# Side chains at a nanobody's interface with a stress-response A/B barrel protein

The target was a bacterial stress-response A/B barrel domain-containing protein: MLGHYVFFSLHDATPTAIKALIASAEALLAPQEGIVFFGIGPRTEDLNRAVNDTQFDVGLQIVFSDRTAHDRYQEVPDHLKFIEQNKENWSKIRVFDVDLPDHHLPSSKA

The starting binder was a 112-residue nanobody: EVQLVESGGGLVQAGGSLRLSCVASGITLEGRYTAWYRQPPGNERDWVATIVRRALYYADSVKGRFTVSRDNAKNTLYLQMNSLEPEDTATYYCWDLPELIWGQGTLVTVSS

This is the structural model for those sequences.
Amino acid sequence: MLGHYVFFSLHDATPTAIKALIASAEALLAPQEGIVFFGIGPRTEDLNRAVNDTQFDVGLQIVFSDRTAHDRYQEVPDHLKFIEQNKENWSKIRVFDVDLPDHHLPSSKA
Amino acid sequence: EVQLVESGGGLVQAGGSLRLSCVASGITLEGRYTAWYRQPPGNERDWVATIVRRALYYADSVKGRFTVSRDNAKNTLYLQMNSLEPEDTATYYCWDLPELIWGQGTLVTVSS
């Protein structure tokens, strides 16, 4: 599996703008084939210890079944549409990709 | 320092061709989401073409006339523009995700 984590910093970080980004990702990204887990949400504001990186507004977490699913996701038209709809409000993007062994997933319904 | 530098613009007559280049430094373009945009005089910046891995996308106004490509050895993005029309007159920019950076632009003027 591949974990794909994206942290967005926004020019306009109002609740309305954050909600719009989340809705766009849920509509265009979440339905994509090969996603095992999809999560997106605003930064948890009251978790601000010294070890917390608080320099982002919205966090996106996707776990893909394999590298092929990740690569296909990057190329689909709805990924382009998501970028074009939202990129003008992005001040910074940080992307982290990690290799995940399959045994980290909960047992599926056998 | 991450930089994108466009070149290859100039004056061309309608029906002509130009090839634009965008040379990247500080990043490797291979596999990235990289795009061409254009800003006509007095107008907003419009999307032209995108390359991401092997996938290519074009605005309807340029399909069949423009081709985006990447030379990984030269770390360079290209836009081949054929059958140019006066409406293609604009400053052309390249843009990169996730760096969210623009180049300085290269001016293309298409005369009738």

The site ran from a largely helical stretch of the target, between Asp71 and Lys87, through Trp90 in a loop to a strand carrying Ser91, Lys92 and Ile93. Nanobody residues are numbered sequentially, not by an antibody scheme. Every structure, and every verdict on binding, came from computation rather than measurement.

## CDR2 and the acidic patch

Round 1 changed the binder's arginine 53 to lysine. In CDR2, Arg53 had formed salt bridges with the target's Asp71 and Glu75, while lying near the like-charged Arg67. Should this replacement be adopted, the prediction went, the target would be held more weakly. The variant could not be placed reliably, so its contacts were unknown. Lysine keeps the charge, but perhaps could not span the acids as arginine's broad guanidinium group did.

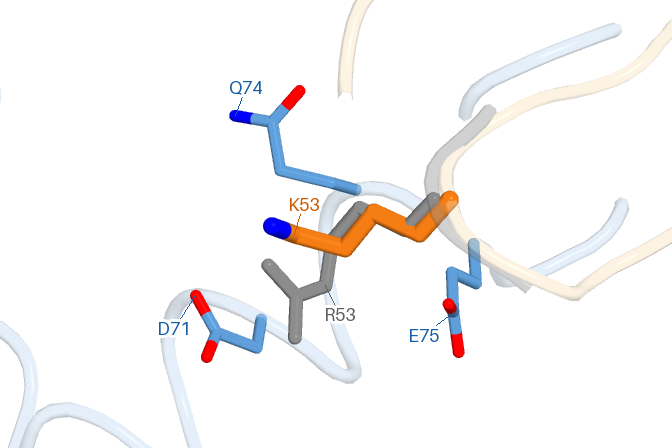
Arginine 53 to lysine near the target's Asp71, Gln74 and Glu75, with the old side chain gray, the new one orange and target residues blue. These views use one predicted model apiece and draw its polar contacts as dashes; the discussion ignores those that don't recur across predictions.

Round 2 changed alanine 55 to tyrosine, at a CDR2 position that had rested against the target's Glu75. The variant was predicted to bind much worse. No trustworthy complex emerged, but a large ring may simply not have fitted where a methyl group had sat.

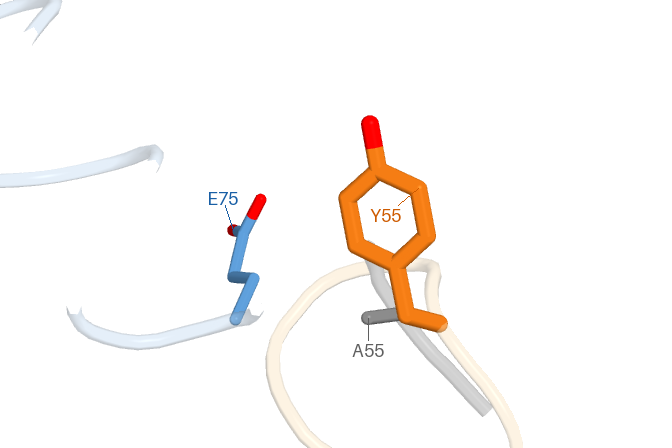
Alanine 55 to tyrosine, with the target's Glu75.

## CDR1 and CDR3 along the hydrophobic surface

Round 3 changed tyrosine 33 to leucine in CDR1, where the ring had lain against the target's Leu80 and Ile83. Of the two, the running best and this variant, the better predicted binder was the running best, by far. The binding geometry was uncertain, though it seemed that hydrophobicity alone could not substitute for tyrosine's shape and reach.

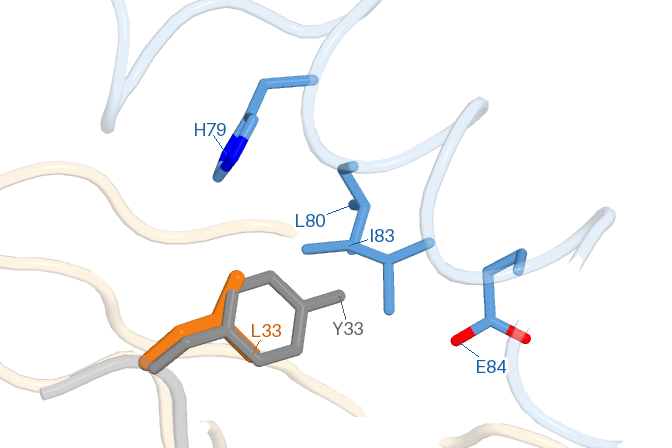
Tyrosine 33 to leucine, with the target's His79, Leu80, Ile83 and Glu84.

Round 4 changed threonine 34 to asparagine. This CDR1 residue had made no lasting contact with the target. Honestly, the mutant looked like an improvement in the models, and it became the running best. Asn34 made no lasting contact either, so its own contacts did not explain the gain. An indirect effect was possible, since the neighboring Tyr33 now donated a hydrogen bond to the target's Glu84.

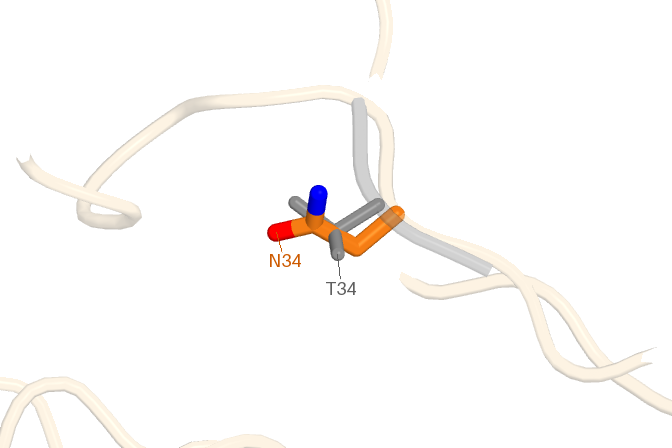
Threonine 34 to asparagine, with no target residue close enough to be drawn.

Round 5 changed leucine 97 to valine in CDR3, where the leucine had nestled against the target's Ile83 and Trp90. It seemed that this left predicted affinity far lower. The models settled on no dependable arrangement. Valine is shorter and branches nearer the backbone, so it may have fallen short of that hydrophobic surface.

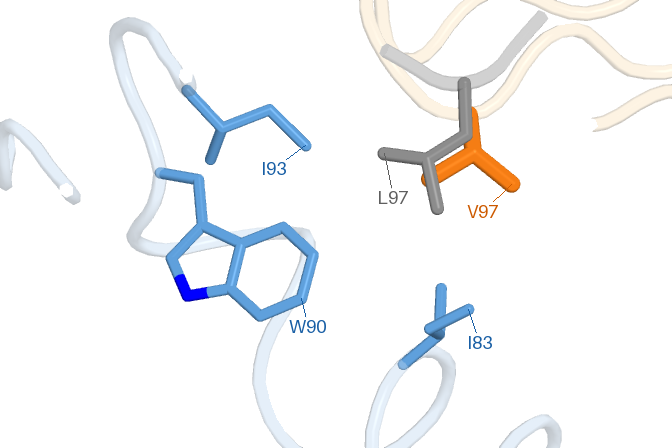
Leucine 97 to valine, with the target's Ile83, Trp90 and Ile93.

## The positions on either side of the target's Leu80

Round 6 changed tyrosine 57 to asparagine. This CDR2 tyrosine had covered the target's Pro77 and Leu80 and hydrogen-bonded to the backbone of Glu75. For computed binding, the replacement was strongly detrimental. Asn57 kept only the Leu80 contact, probably being too small and polar to cover the proline.

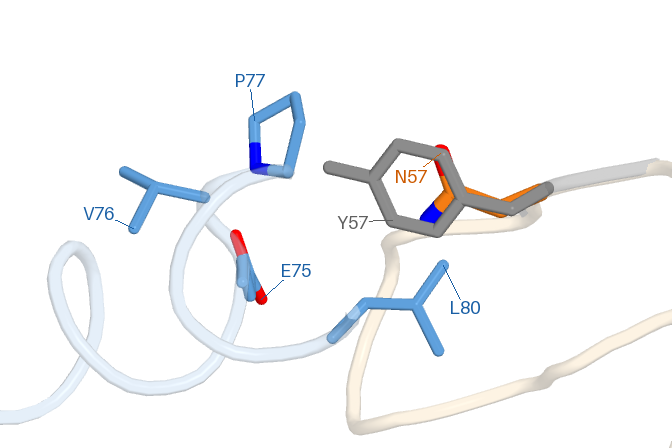
Tyrosine 57 to asparagine, with the target's Glu75, Val76, Pro77 and Leu80.

Round 7 changed tyrosine 33 to valine, removing the side chain that touched the target's Leu80 and Ile83 and bonded to Glu84. With this replacement, the target was expected to be held far more weakly. Val33 reached only Ile83, suggesting that a short side chain left too much of the helix uncovered.

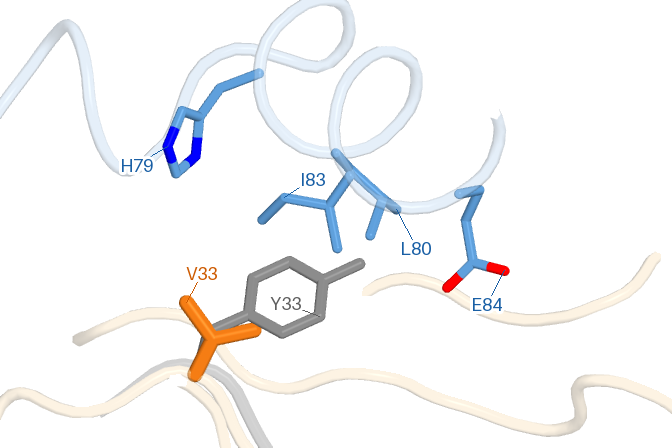
Tyrosine 33 to valine, with the target's His79, Leu80, Ile83 and Glu84.

Round 8 changed tyrosine 33 to histidine, putting a different ring where tyrosine had met the target's Leu80, Ile83 and Glu84. This variant was predicted to bind worse. His33 also touched only Ile83. Its flat ring may have been a partial mimic, as the drop was smaller than with valine or leucine.

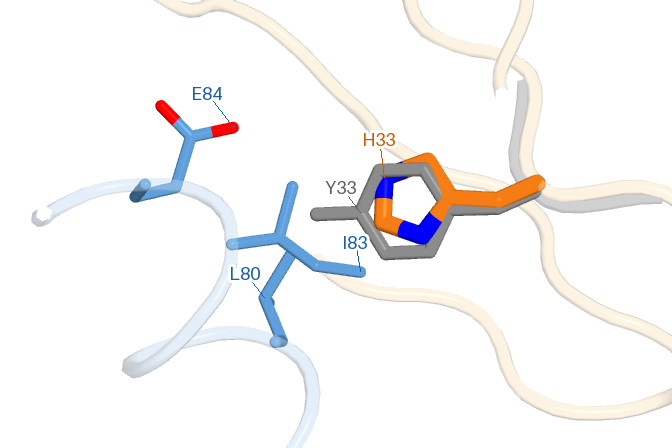
Tyrosine 33 to histidine, with the target's Leu80, Ile83 and Glu84.

Round 9 changed tyrosine 57 to arginine, at the position facing the target's Pro77, Leu80 and Glu75 backbone. Between this variant and the running best, the calculations heavily favored the running best. Arg57 preserved the backbone hydrogen bond and the Leu80 contact but lost Pro77. That hinted that covering the proline mattered more than the hydrogen bond.

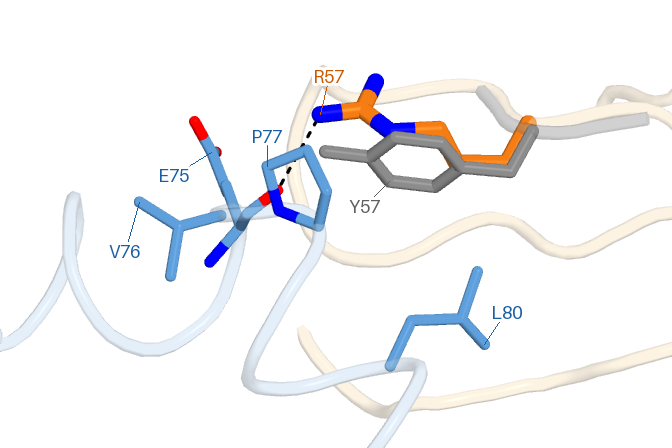
Tyrosine 57 to arginine, with the target's Glu75, Val76, Pro77 and Leu80.

Round 10 changed tyrosine 57 to phenylalanine. Tyrosine's ring had contacted the target's Pro77 and Leu80, and its hydroxyl the Glu75 backbone. This mutant looked like a step forward in predicted binding and became the running best, with Asn34 retained. Phe57 gave up the hydrogen bond but still covered Pro77 and Leu80. Aromatic rings stack well against proline, and the hydroxyl may not have repaid the cost of shedding its water.

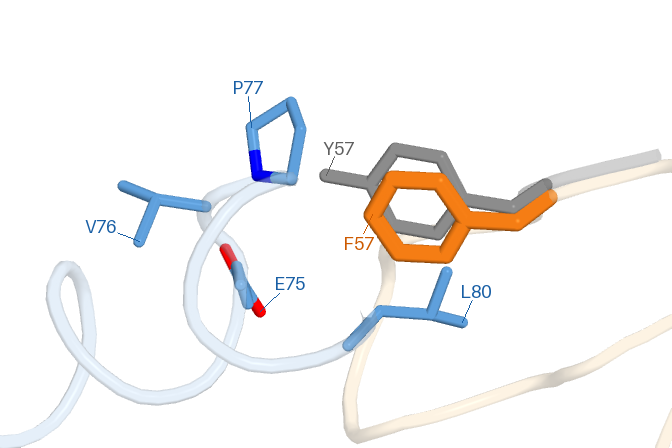
Tyrosine 57 to phenylalanine, with the target's Glu75, Val76, Pro77 and Leu80.

## The CDR2 loop and its CDR1 neighbor

Round 11 changed arginine 54 to leucine, at a CDR2 residue joined to the target's Glu75 by a backbone hydrogen bond. The replacement appeared to leave modelled affinity about where it was, and was not carried forward. Leu54 made the same bond, which presumably needed no particular side chain.

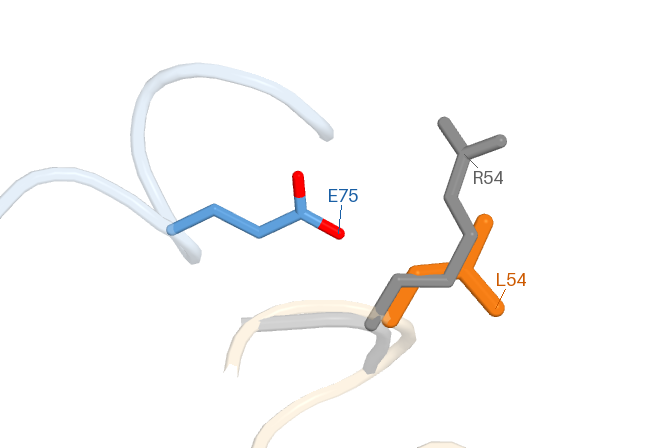
Arginine 54 to leucine, with the target's Glu75.

Round 12 changed phenylalanine 57 to valine, taking away the ring that lay over the target's Pro77 and Leu80. For predicted binding, this was very damaging. Val57 held on to Leu80 alone, and the binder's Tyr33 lost its bond to Glu84. Like asparagine and arginine, valine missed Pro77, which pointed to a need for the ring itself.

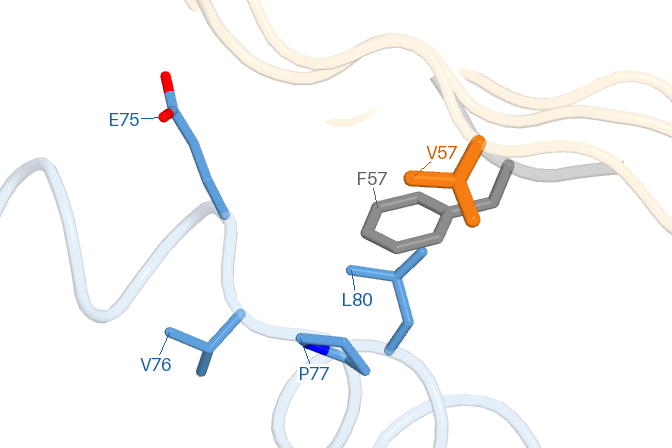
Phenylalanine 57 to valine, with the target's Glu75, Val76, Pro77 and Leu80.

Round 13 changed tyrosine 33 to arginine, again in place of the contacts with the target's Leu80, Ile83 and Glu84. Were it adopted, the models said, the grip on the target would weaken. Arg33 hydrogen-bonded to His79 and the Gln74 backbone and lay against His79 and Ile83, while the binder's Leu100 lost touch with Ser91. The new bonds apparently did not make up for abandoning Leu80 and Glu84.

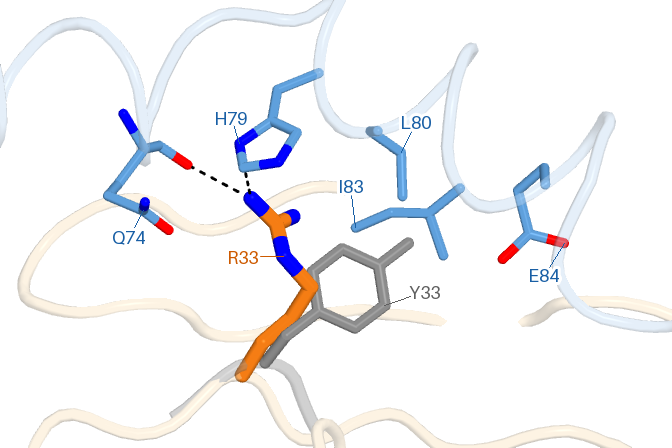
Tyrosine 33 to arginine, with the target's Gln74, His79, Leu80, Ile83 and Glu84.

Round 14 changed arginine 54 to histidine, at the residue with the backbone bond to the target's Glu75. The variant was computed to bind about as well, and the running best stood. The bond survived again, reinforcing the idea that this side chain contributed little.

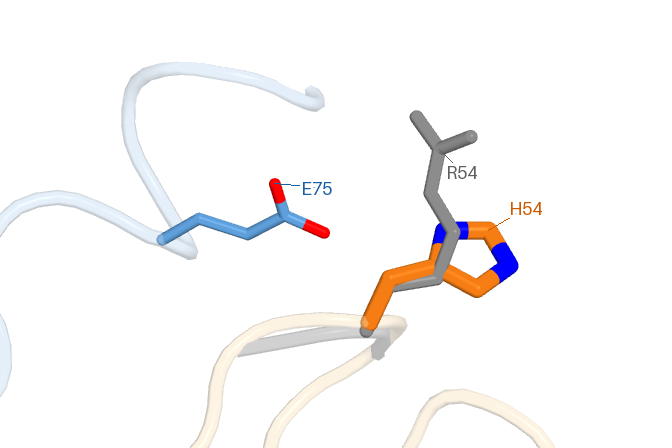
Arginine 54 to histidine, with the target's Glu75.

Round 15 changed tyrosine 33 to glutamate, where the tyrosine had covered the target's Leu80 and Ile83 and bonded to Glu84. Of the two designs, the running best was much the better predicted binder. Glu33 only grazed His79, Leu80 and Ile83, and the binder's framework residues Tyr37 and Trp47 no longer packed against Glu84. A carboxylate likely suited neither the hydrophobic patch nor the acid beside it.

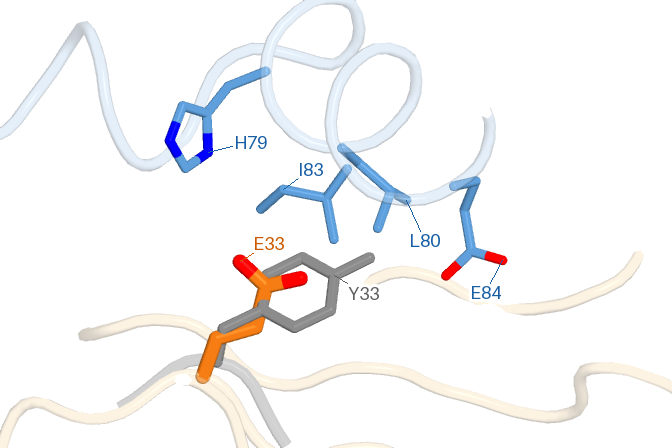
Tyrosine 33 to glutamate, with the target's His79, Leu80, Ile83 and Glu84.

## From the acidic patch to the strand

Round 16 changed arginine 53 to histidine. In the running best, Arg53 had touched the target's Gln74 and formed salt bridges with Asp71 and Glu75. Frankly, the mutant looked like a step backward in the predictions. His53 still met Gln74 and Glu75, but lost Asp71 and the salt bridges. Taken with the lysine result, this suggested that arginine's charge and shape both counted.

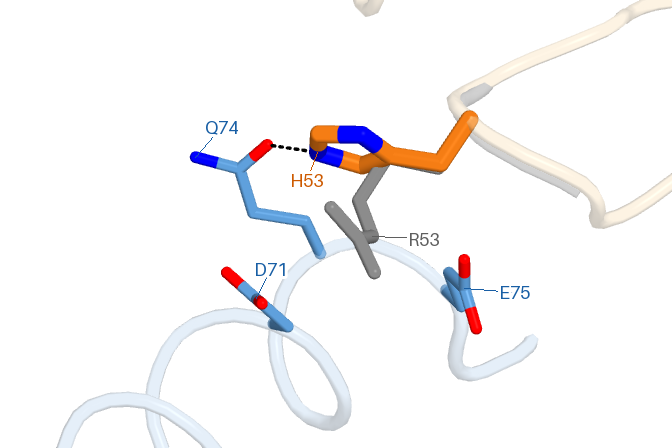
Arginine 53 to histidine, with the target's Asp71, Gln74 and Glu75.

Round 17 changed proline 98 to threonine in CDR3, where the proline had sat against the target's Ile93. This seemed to leave computed affinity lower. Thr98 scarcely brushed Ile93, and the binder's Leu97 gained a contact there as Leu100 lost one. Tyr33 also lost its bond to Glu84. Proline's rigidity may have been holding the loop in register.

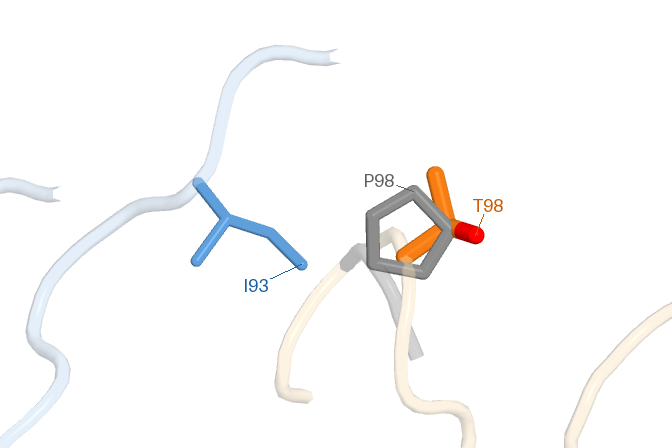
Proline 98 to threonine, with the target's Ile93.

Round 18 changed alanine 55 to glutamine, at the small side chain next to the target's Glu75. For binding as modelled, the replacement was highly detrimental. Gln55 still touched Glu75, but the bond between the binder's Tyr33 and Glu84 disappeared. As with tyrosine here, the extra bulk may have pushed the nanobody out of position.

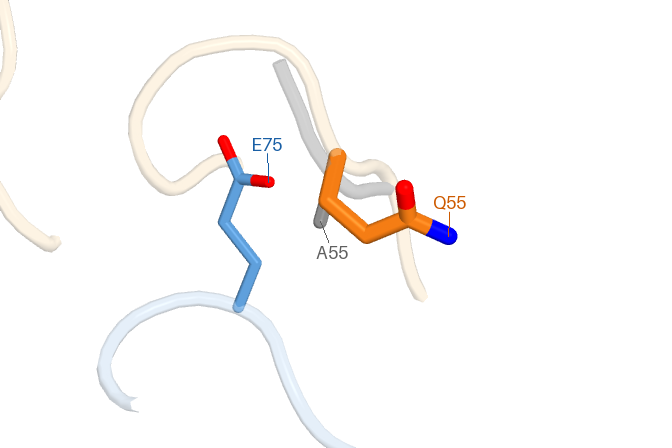
Alanine 55 to glutamine, with the target's Glu75.

Round 19 changed tyrosine 33 to leucine, this time with Asn34 and Phe57 in place and the tyrosine engaging the target's Leu80, Ile83 and Glu84. Should it be adopted, the target was predicted to be held far more weakly. Leu33 made only glancing contact with Ile83, again implying that it lacked tyrosine's reach.

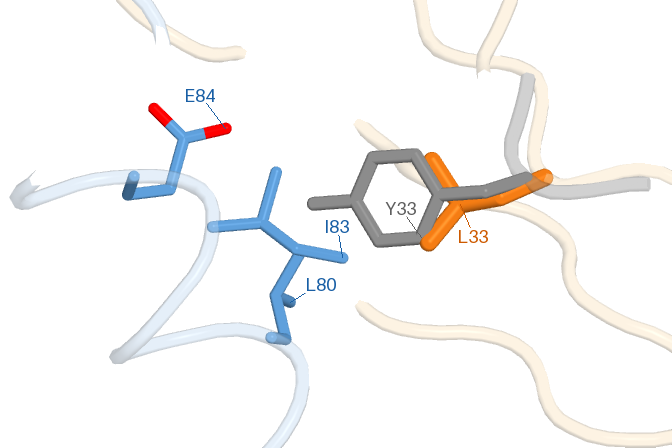
Tyrosine 33 to leucine, with the target's Leu80, Ile83 and Glu84.

## What this target wants from a binder

The best design overall carried threonine 34 to asparagine and tyrosine 57 to phenylalanine. It was predicted to bind far better than the starting nanobody, although confidence in its modelled interface was only moderate.

Its sequence was: EVQLVESGGGLVQAGGSLRLSCVASGITLEGRYNAWYRQPPGNERDWVATIVRRALFYADSVKGRFTVSRDNAKNTLYLQMNSLEPEDTATYYCWDLPELIWGQGTLVTVSS

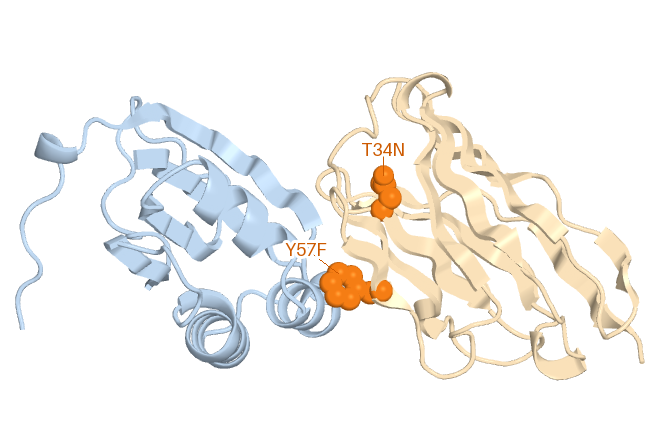
The whole final complex, with the target pale blue, the binder pale orange and the side chains that differ from the start as orange spheres.

The predictions favored aromatic rings around the target's Leu80: tyrosine at binder position 33, which also reached Ile83 and Glu84, and phenylalanine at 57, which covered Pro77. They favored arginine at 53 for the target's Asp71 and Glu75, and a small alanine at 55. In CDR3, they preferred leucine at 97 against Ile83 and Trp90, and proline at 98 against Ile93. Asparagine at 34 helped without steadily touching the target, while position 54 tolerated both replacements tried. The binder's Tyr37, Trp47, Thr50, Val52, Trp95 and Leu100 completed the interface but were never varied.

The models argued against bulk at 55, shortening 97, and trading either ring for an aliphatic, charged or smaller polar side chain. In these predictions, keeping or adding a hydrogen bond did not compensate for uncovering the target's Pro77 or Leu80.